Side-chain replacements in a minibinder against an Spx/MgsR family protein

The target is the Spx/MgsR family RNA polymerase-binding regulatory protein from Lactococcus garvieae.

Target sequence: MIKIYTTSSASSRKAIDWLVSHNLNFKEINWKSHSMTMEEFFKILSLTEKGISEIISKKCLAYHTFSTSLNNLTLEEVFMCVQAQKALLRVPLIFDEHHLQVGFNSDDIRQFIPREVRKVKRNY

Starting binder sequence: SPLEEARKLLSQLKKAAEKRAKKGGGKGEEEAKKLKKKAKRLFFLFIMAKDEDSKKAAIDKLKEAVKAVKEADDDQ

The two are predicted to dock like this:
């Protein structure tokens, strides 16, 4: 099942509209009003290719100071910082059991379309 | 190192929060949640401190929080 962490941003809205337009089932979670569990945080990290740097916002004012400490922190400590300053997390954050999309990219988000649906298009 | 000191103080605050939660009831759970939130915020402020004086001040705030929970325990 697809989960998506969102804010009121334009990119979050685009991601939601894309999922709806493709008739995909998903659970939307408002990042400002909800906490992420440590278990879910580690699951998301397991789906990254480069680790924590993929999900930390480089545009957040806190990023520049936070990044100097990042390599010295445990993953639990990074999780605590992200919970304390939610602007550190890149949103929309979209994932299921096997796939991760950080931010909105109209090509990369297609990874959430079931393989069977993609193969039907090829059978023409 | 200052980071190891902050970790030690954070650990003490987490243990104090668990103690509150174990005493039970909605009030104990609420106190534990507030203490956990405070601990996370104080640790984040330590991480974000840019110079030695600011890091020392953040450590002092962590120490104050630990002292307060220990004094509350001693008043039992």
């Amino acid at each position: 099942m697809i989960k998506i962490y969102t804010t009121s941003s334009a990119s979050s809205r685009k991601a939601i509209d894309w999922l709806v337009s493709h008739n995909l089932n998903f659970k939307e979670i408002n990042w400002k009003s909800h906490s992420m569990t440590m278990e879910e945080f580690f699951k998301i990290l397991s789906l990254t290719e480069k680790g924590i740097s993929e999900i930390i916002s480089k545009k957040c004012l806190a990023y520049h100071t936070f990044s100097t400490s990042l390599n010295n922190l445990t993953l639990e400590e990074v999780f605590m910082c992200v919970q304390a300053q939610k602007a550190l997390l890149r949103v929309p954050l979209i994932f299921d059991e096997h796939h991760l999309q950080v931010g909105f990219n109209s090509d990369d988000i297609r990874q959430f379309i079931p393989r069977e649906v993609r193969k039907v298009k090829r059978n023409y | 190192s200052p980071l190891e000191e902050a970790r030690k103080l954070l650990s003490q605050l987490k243990k104090a929060a668990e103690k509150r939660a174990k005493k039970g009831g909605g009030k104990g759970e609420e106190e534990a949640k507030k203490l956990k939130k405070k601990a996370k915020r104080l640790f984040f402020l330590f991480i974000m401190a840019k110079d030695e004086d600011s890091k020392k001040a953040a450590i002092d705030k962590l120490k104050e929080a630990v002292k307060a929970v220990k004094e509350a325990d001693d008043d039992q």

All structures here are modeled, and every effect on binding is a prediction drawn from them rather than a measurement.

The first variant places leucine instead of Phe43, a residue in the binder's second helix that lies against the target's Glu77. Modeling suggests poorer binding than for the starting design, which remains the incumbent. The variant has no reliable placement on the target, so its contacts are unknown. Leucine is still hydrophobic, but may cover this surface less well than a flat ring.

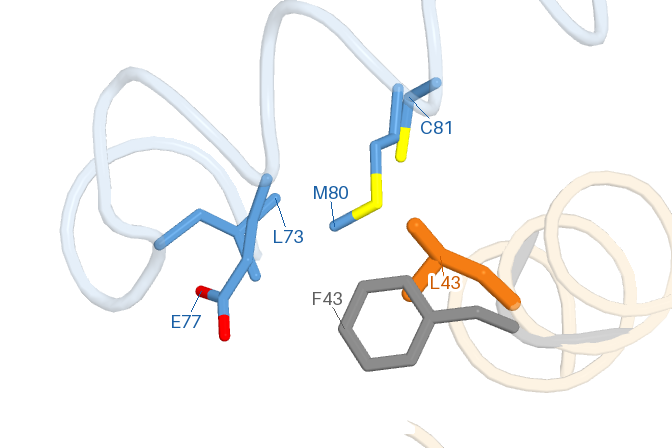
Leucine in place of Phe43, overlaid on the earlier pose near target Leu73, Glu77, Met80 and Cys81, with the old side chain gray, the new one orange and target residues blue. In every panel, a dashed line is a polar contact in that particular model; the text counts only contacts that most of the models share.

The next variant has isoleucine in place of Leu10, isoleucine in place of Phe43, tyrosine in place of Phe44 and asparagine in place of Met48. On the target, Leu10 touches Met80, Phe43 touches Glu77, Phe44 covers Cys81, Ala84 and Gln85, and Met48 meets Ala62, Thr65 and Phe66. The prediction is reduced binding, and the incumbent stays. No dependable pose emerges. Added polarity at 44 and 48 could disturb largely nonpolar contacts, but the four effects cannot be separated.

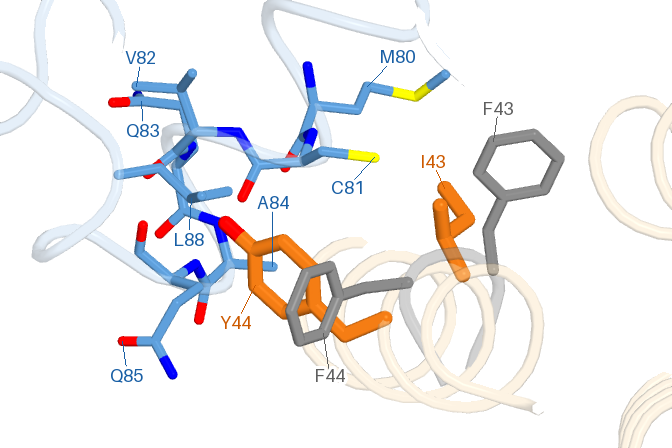
Tyrosine in place of Phe44 and isoleucine in place of Phe43, overlaid on the earlier pose beside target Met80, Cys81, Ala84 and Gln85.

Another variant combines leucine in place of Lys40, methionine in place of Ile47, and threonine in place of both Met48 and Lys50. Lys40 rests on the target's Met80, Ile47 on Leu73 and Cys81, Met48 on Ala62, Thr65 and Phe66, and the loop residue Lys50 on Thr65. This set is predicted to impair binding and is dropped. Its position on the target is uncertain. Threonine may lack the reach of Met48, although any of the replacements could be responsible.

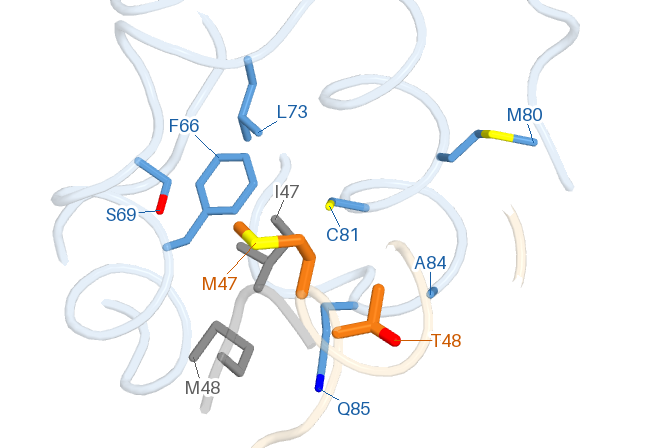
Methionine in place of Ile47 and threonine in place of Met48, with target Phe66, Ser69, Leu73 and Cys81.

Methionine in place of Arg7 alters the binder's first helix, where the arginine forms a salt bridge with the target's Glu77 and a hydrogen bond to the backbone of Asn72. The resulting binder is expected to bind worse and is not kept. Modeling yields no trustworthy pose. Methionine is long but neither carries a charge nor donates side-chain hydrogen bonds, which plausibly explains the loss.

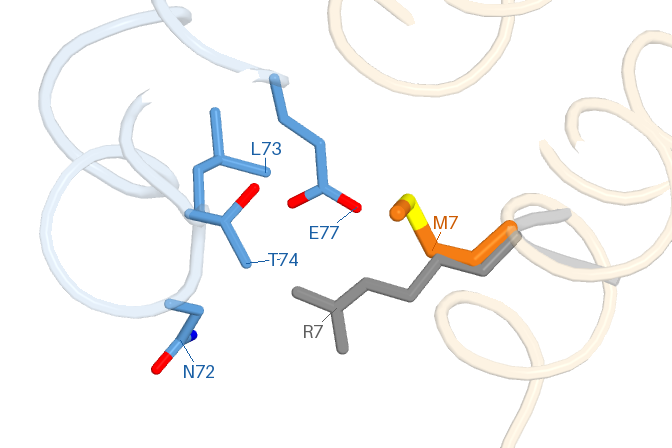
Methionine in place of Arg7, overlaid on the earlier pose near target Asn72 and Glu77.

Phenylalanine in place of Leu3 enlarges a binder residue that only grazes the target's Asn72 and Leu73. The prediction points to poorer binding, leaving the incumbent unchanged. The complex is not reliably defined. A rigid ring may fit badly at this edge, but so faint an original contact offers little explanation.

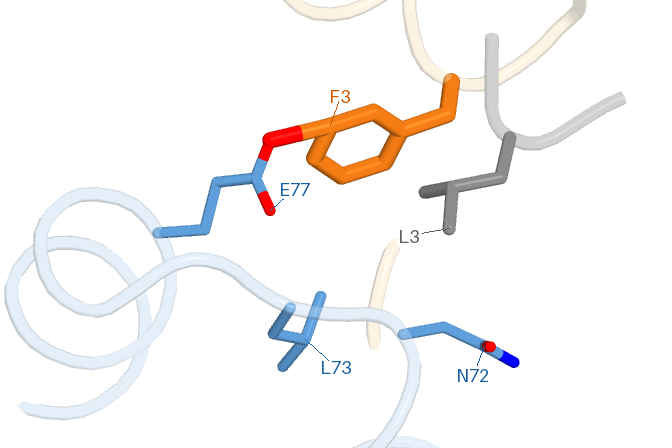
Phenylalanine in place of Leu3, with target Asn72, Leu73 and Glu77.

The following variant carries lysine in place of Arg7, glycine in place of Leu10, serine in place of Lys14 and alanine in place of Phe44. Arg7 bonds with the target's Asn72 and Glu77, Leu10 touches Met80, Lys14 forms a salt bridge with Glu76, and Phe44 covers Cys81, Ala84 and Gln85. The predicted effect is weaker binding, and the set is discarded. No clear docking arrangement results. Lost nonpolar surface, a lost charge pair and a helix-loosening glycine are all possible causes.

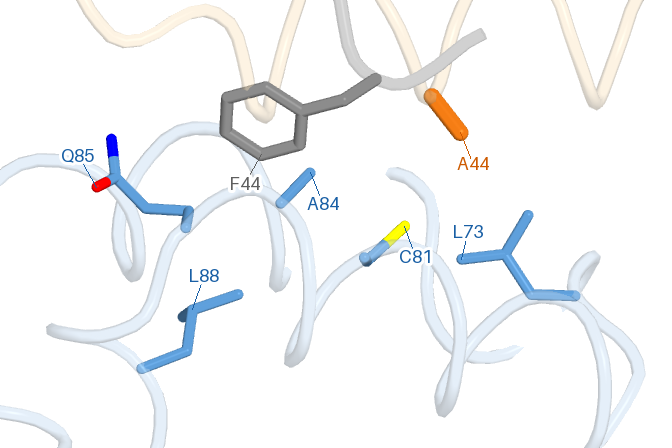
Alanine in place of Phe44, with target Cys81, Ala84, Gln85 and Leu88.

Glutamine in place of Arg7 again changes the binder's link to the target's Glu77 and Asn72 backbone. It is expected to impair binding, so arginine stays. The pose is unresolved. Glutamine can donate hydrogen bonds but is shorter and neutral. Taken with the methionine result, this suggests that the site needs arginine's charge, its reach or both.

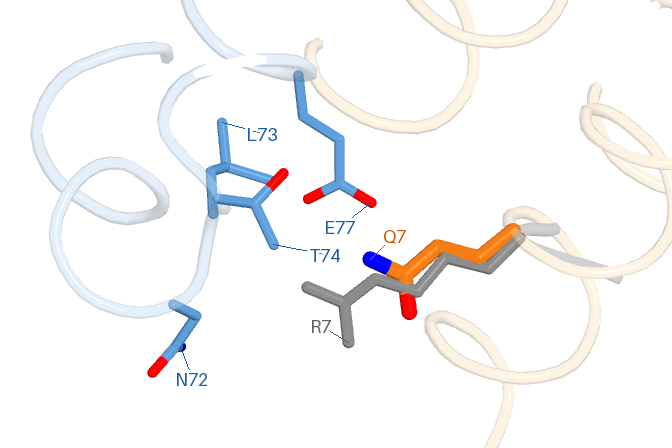
Glutamine in place of Arg7, overlaid on the earlier pose near target Asn72 and Glu77.

Tyrosine in place of Lys40 changes a second-helix residue that lies on the target's Met80. In the model this makes the binder bind better, and the variant becomes the incumbent. Tyr40 keeps the Met80 contact, and the binder's Phe43 now also reaches Cys81. An aromatic ring probably offers methionine a broader, firmer surface than a flexible lysine does, and may help seat the helix.

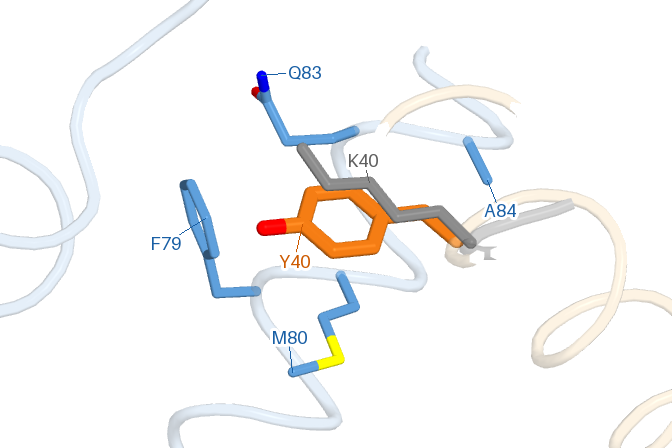
Tyrosine in place of Lys40, with target Phe79, Met80, Gln83 and Ala84.

The next variant has arginine in place of Phe43 and threonine in place of each of Tyr40, Ile47 and Lys50. In the incumbent, Tyr40 touches the target's Met80, Phe43 touches Glu77 and Cys81, Ile47 touches Leu73, and Lys50 just brushes Thr65. The calculation suggests roughly unchanged binding, and the incumbent is retained. The binder adopts a different pose, however. Positions 40, 43 and 47 make no consistent target contact, while Thr50 forms a hydrogen bond to the backbone of the target's Ala84. The tie therefore does not show that the original interface tolerates these polar residues.

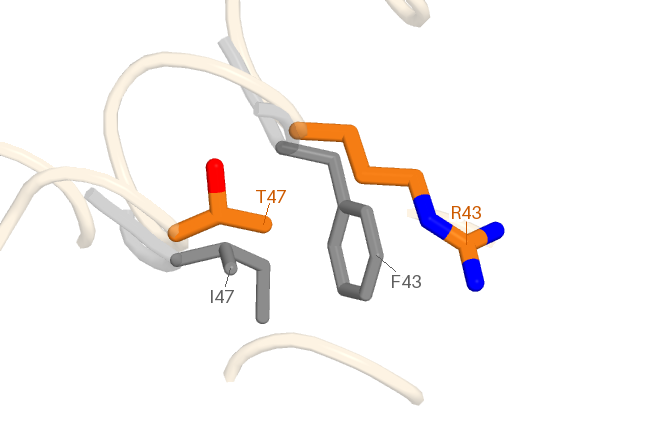
Arginine in place of Phe43 and threonine in place of Ile47, with the old binder overlaid on the new pose and no target residue close enough to draw.

Lysine in place of Arg7 is then combined with leucine in place of both Phe43 and Phe44. Arg7 engages the target's Asn72 and Glu77, while the two rings together span Glu77, Cys81, Ala84 and Gln85. The prediction is much weaker binding, and none of these is carried forward. No credible pose is found. Keeping charge and hydrophobicity is apparently insufficient, perhaps because the guanidinium group and the rings also supply shape. Only the leucine at 43 has been tested separately, also with a predicted loss.

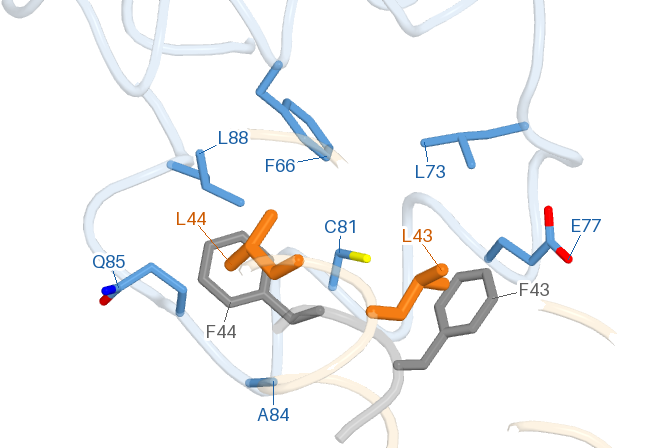
Leucine in place of Phe43 and Phe44, with target Glu77, Cys81, Ala84 and Gln85.

Tyrosine in place of Ile47 puts a ring where the binder meets the target's Leu73. This is predicted to impair binding severely, and isoleucine is retained. The variant cannot be placed with confidence. The likeliest reading is that this nonpolar site has too little room for a large ring bearing a hydroxyl.

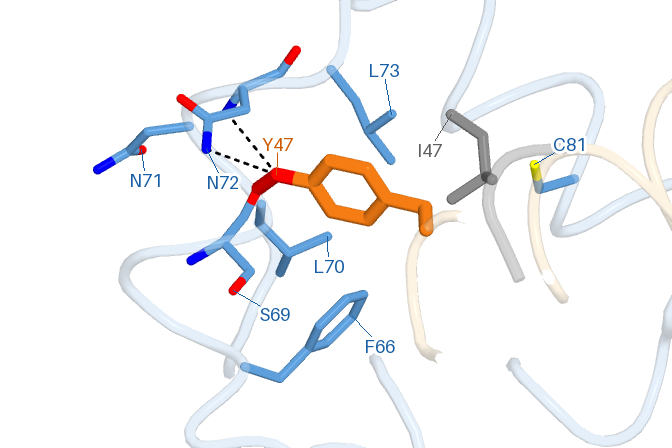
Tyrosine in place of Ile47, with target Phe66, Ser69, Leu73 and Cys81.

A further variant has histidine in place of Phe43, phenylalanine in place of Ile47 and glutamate in place of Met48. The original residues touch the target at Glu77 and Cys81, at Leu73, and at Ala62, Thr65 and Phe66, respectively. This binder is expected to bind far worse and is set aside. Its binding geometry is undetermined. Crowding at 47 would agree with the tyrosine result, although added polarity at 43 and charge at 48 may also contribute.

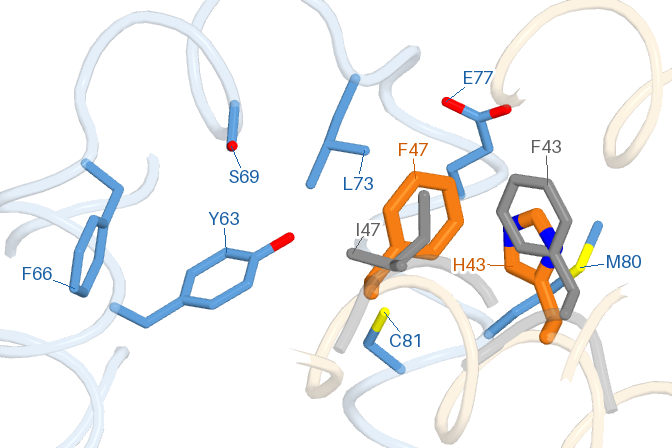
Phenylalanine in place of Ile47 and histidine in place of Phe43, with target Phe66, Leu73, Glu77 and Cys81.

Arginine in place of Lys14 is tested with phenylalanine in place of Tyr40 and methionine in place of Phe43. Lys14 pairs with the target's Glu76, both it and Tyr40 touch Met80, and Phe43 lies on Glu77 and Cys81. Modeling suggests much poorer binding, so the incumbent stands. There is no reliable pose to inspect. Losing the ring at 43 is a plausible cause, given the leucine result, but a role for the Tyr40 hydroxyl or the change at 14 cannot be excluded.

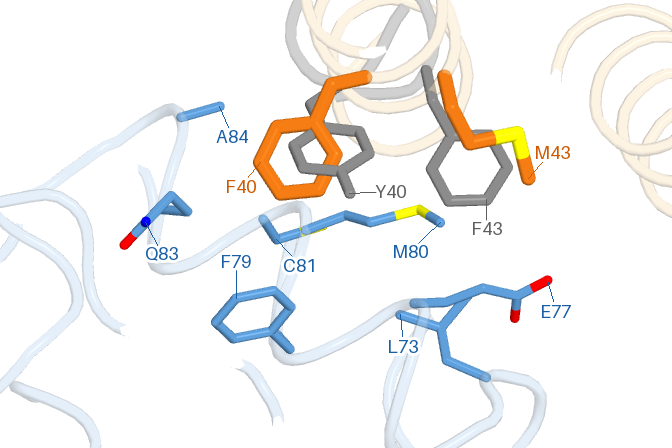
Phenylalanine in place of Tyr40 and methionine in place of Phe43, with target Glu77, Phe79, Met80, Cys81 and Gln83.

Valine in place of Ile47 removes one carbon from the binder side chain facing the target's Leu73. The predicted effect is enhanced binding, and this variant becomes the incumbent. Although smaller, Val47 touches Phe66 and Cys81 as well as Leu73. A compact hydrophobic group probably lets the helix settle closer, which also fits the large predicted loss with tyrosine.

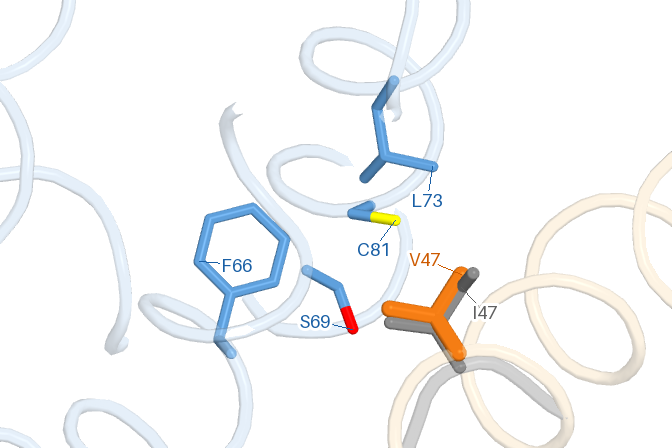
Valine in place of Ile47, with target Phe66, Ser69, Leu73 and Cys81.

The next variant brings together arginine in place of Lys14, leucine in place of Ala16, valine in place of Ala17 and glutamine in place of Arg41. Lys14 contacts the target's Glu76 and Met80, Arg41 forms a hydrogen bond to the Ala84 backbone, and neither alanine has a persistent target contact. The combination is predicted to improve binding, and all four replacements are carried forward. Arg14 keeps the Glu76 salt bridge but not the Met80 contact, Gln41 only skims Ala84, and Leu16 and Val17 make no lasting target contact. The binder's Tyr40 gains a contact with Gln83. A small adjustment in helix packing could underlie the gain, but no single replacement can be credited.

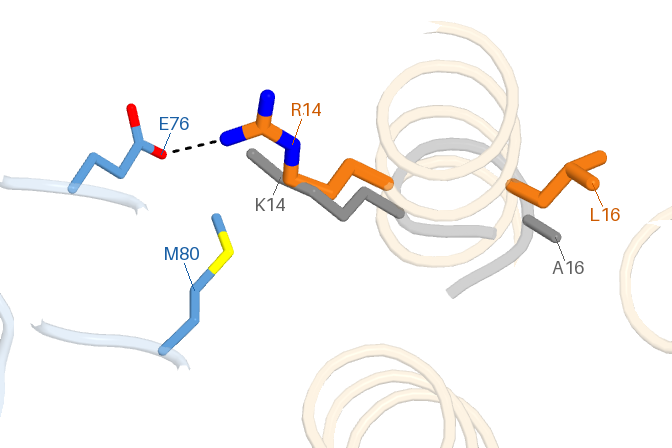
Arginine in place of Lys14 and leucine in place of Ala16, with target Glu76 and Met80.

Glutamine in place of Pro2 changes the start of the binder's first helix, where proline has no regular contact with the target. The binder is expected to bind about as before, and proline stays. Gln2 makes no regular contact either, consistent with a position that contributes little to the interface.

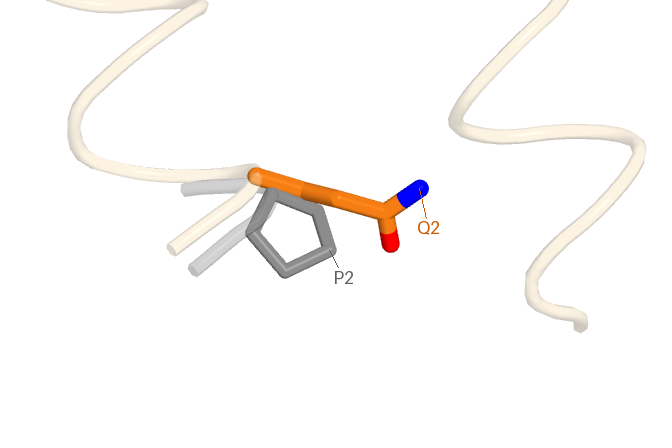
Glutamine in place of Pro2, with no target residue close enough to draw.

Another variant has aspartate in place of Glu4, isoleucine in place of Ala6 and glutamate in place of Gly26. None of these binder residues consistently touches the target. The model suggests better binding, and the variant becomes the incumbent. The new side chains also lack stable target contacts, but the binder's Phe43 gains the target's Met80 while Val47 loses Phe66. The effect may be indirect, since glutamate favors helices more than glycine and isoleucine could add internal packing. The contacts alone do not explain it.

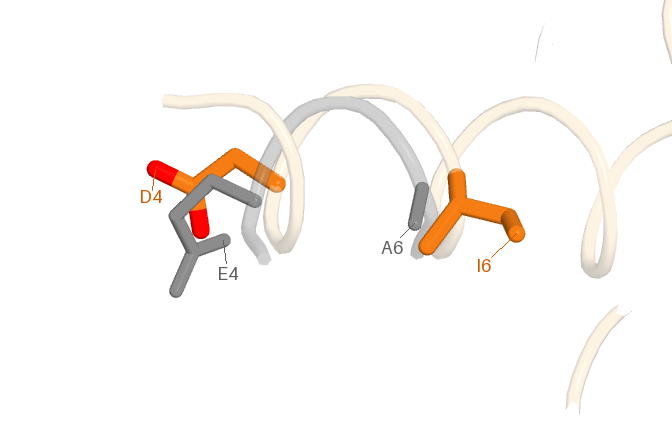
Aspartate in place of Glu4 and isoleucine in place of Ala6, with no target residue close enough to draw.

Glutamate in place of Met48 is examined alone, at the position where the binder covers the target's Ala62, Thr65 and Phe66. The prediction is reduced binding, and methionine is kept. Glu48 gives up that packing and makes a backbone hydrogen bond to Thr65, while the binder's Phe44 picks up Ala62 and Leu88. These additions apparently do not offset placing a charge beside a mostly nonpolar patch.

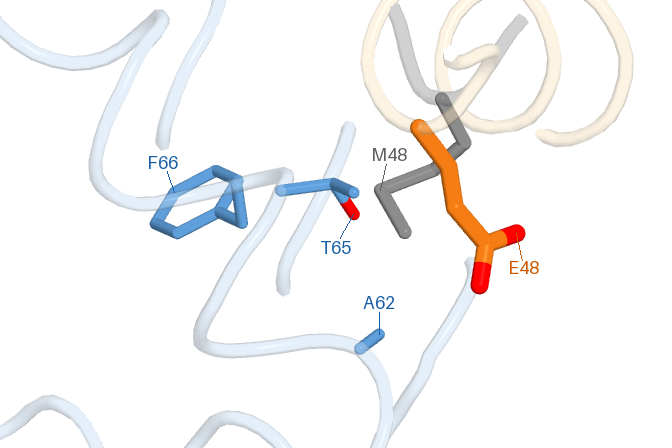
Glutamate in place of Met48, with target Ala62, Thr65 and Phe66.

The best design overall is the remaining incumbent, which is predicted to bind far better than the start and has a confidently modeled interface. It carries Asp4, Ile6, Arg14, Leu16, Val17, Glu26, Tyr40, Gln41 and Val47.

Final binder sequence: SPLDEIRKLLSQLRKLVEKRAKKGGEKGEEEAKKLKKKAYQLFFLFVMAKDEDSKKAAIDKLKEAVKAVKEADDDQ

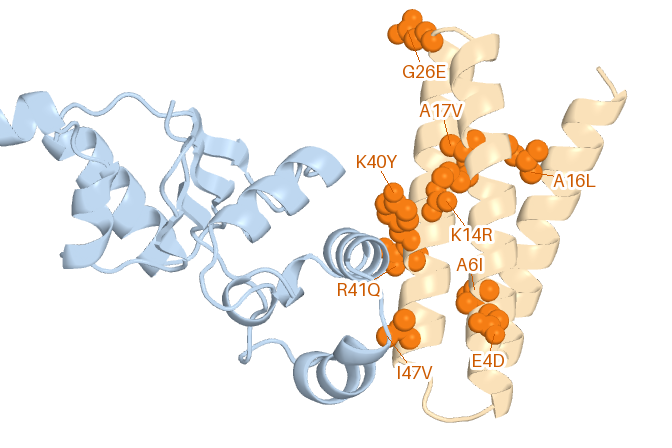
The whole final complex, with the target pale blue, the binder pale orange and side chains that differ from the start shown as orange spheres.

For this target, the predictions favor a hydrophobic face on the binder's second helix, flanked by positive charges on the first. Tyrosine suits position 40, where it covers the target's Phe79, Met80 and Gln83. Phenylalanine suits position 43, against Leu73, Glu77, Met80 and Cys81. Phe44 lies on Cys81, Ala84 and Gln85 and appears worth keeping, although it is never replaced alone. Position 47 favors the small, nonpolar valine against Leu73 and Cys81, and position 48 favors methionine over Ala62, Thr65 and Phe66. On the first helix, arginine is preferred at 7 to engage Glu77 and the Asn72 backbone, while either lysine or arginine at 14 can pair with Glu76.

The predictions argue against neutral residues at 7, rings at 3 or 47, leucine at 43 and a negative charge at 48. They also leave room for gains at positions that do not touch the target, provided the hydrophobic face and its salt bridges are preserved.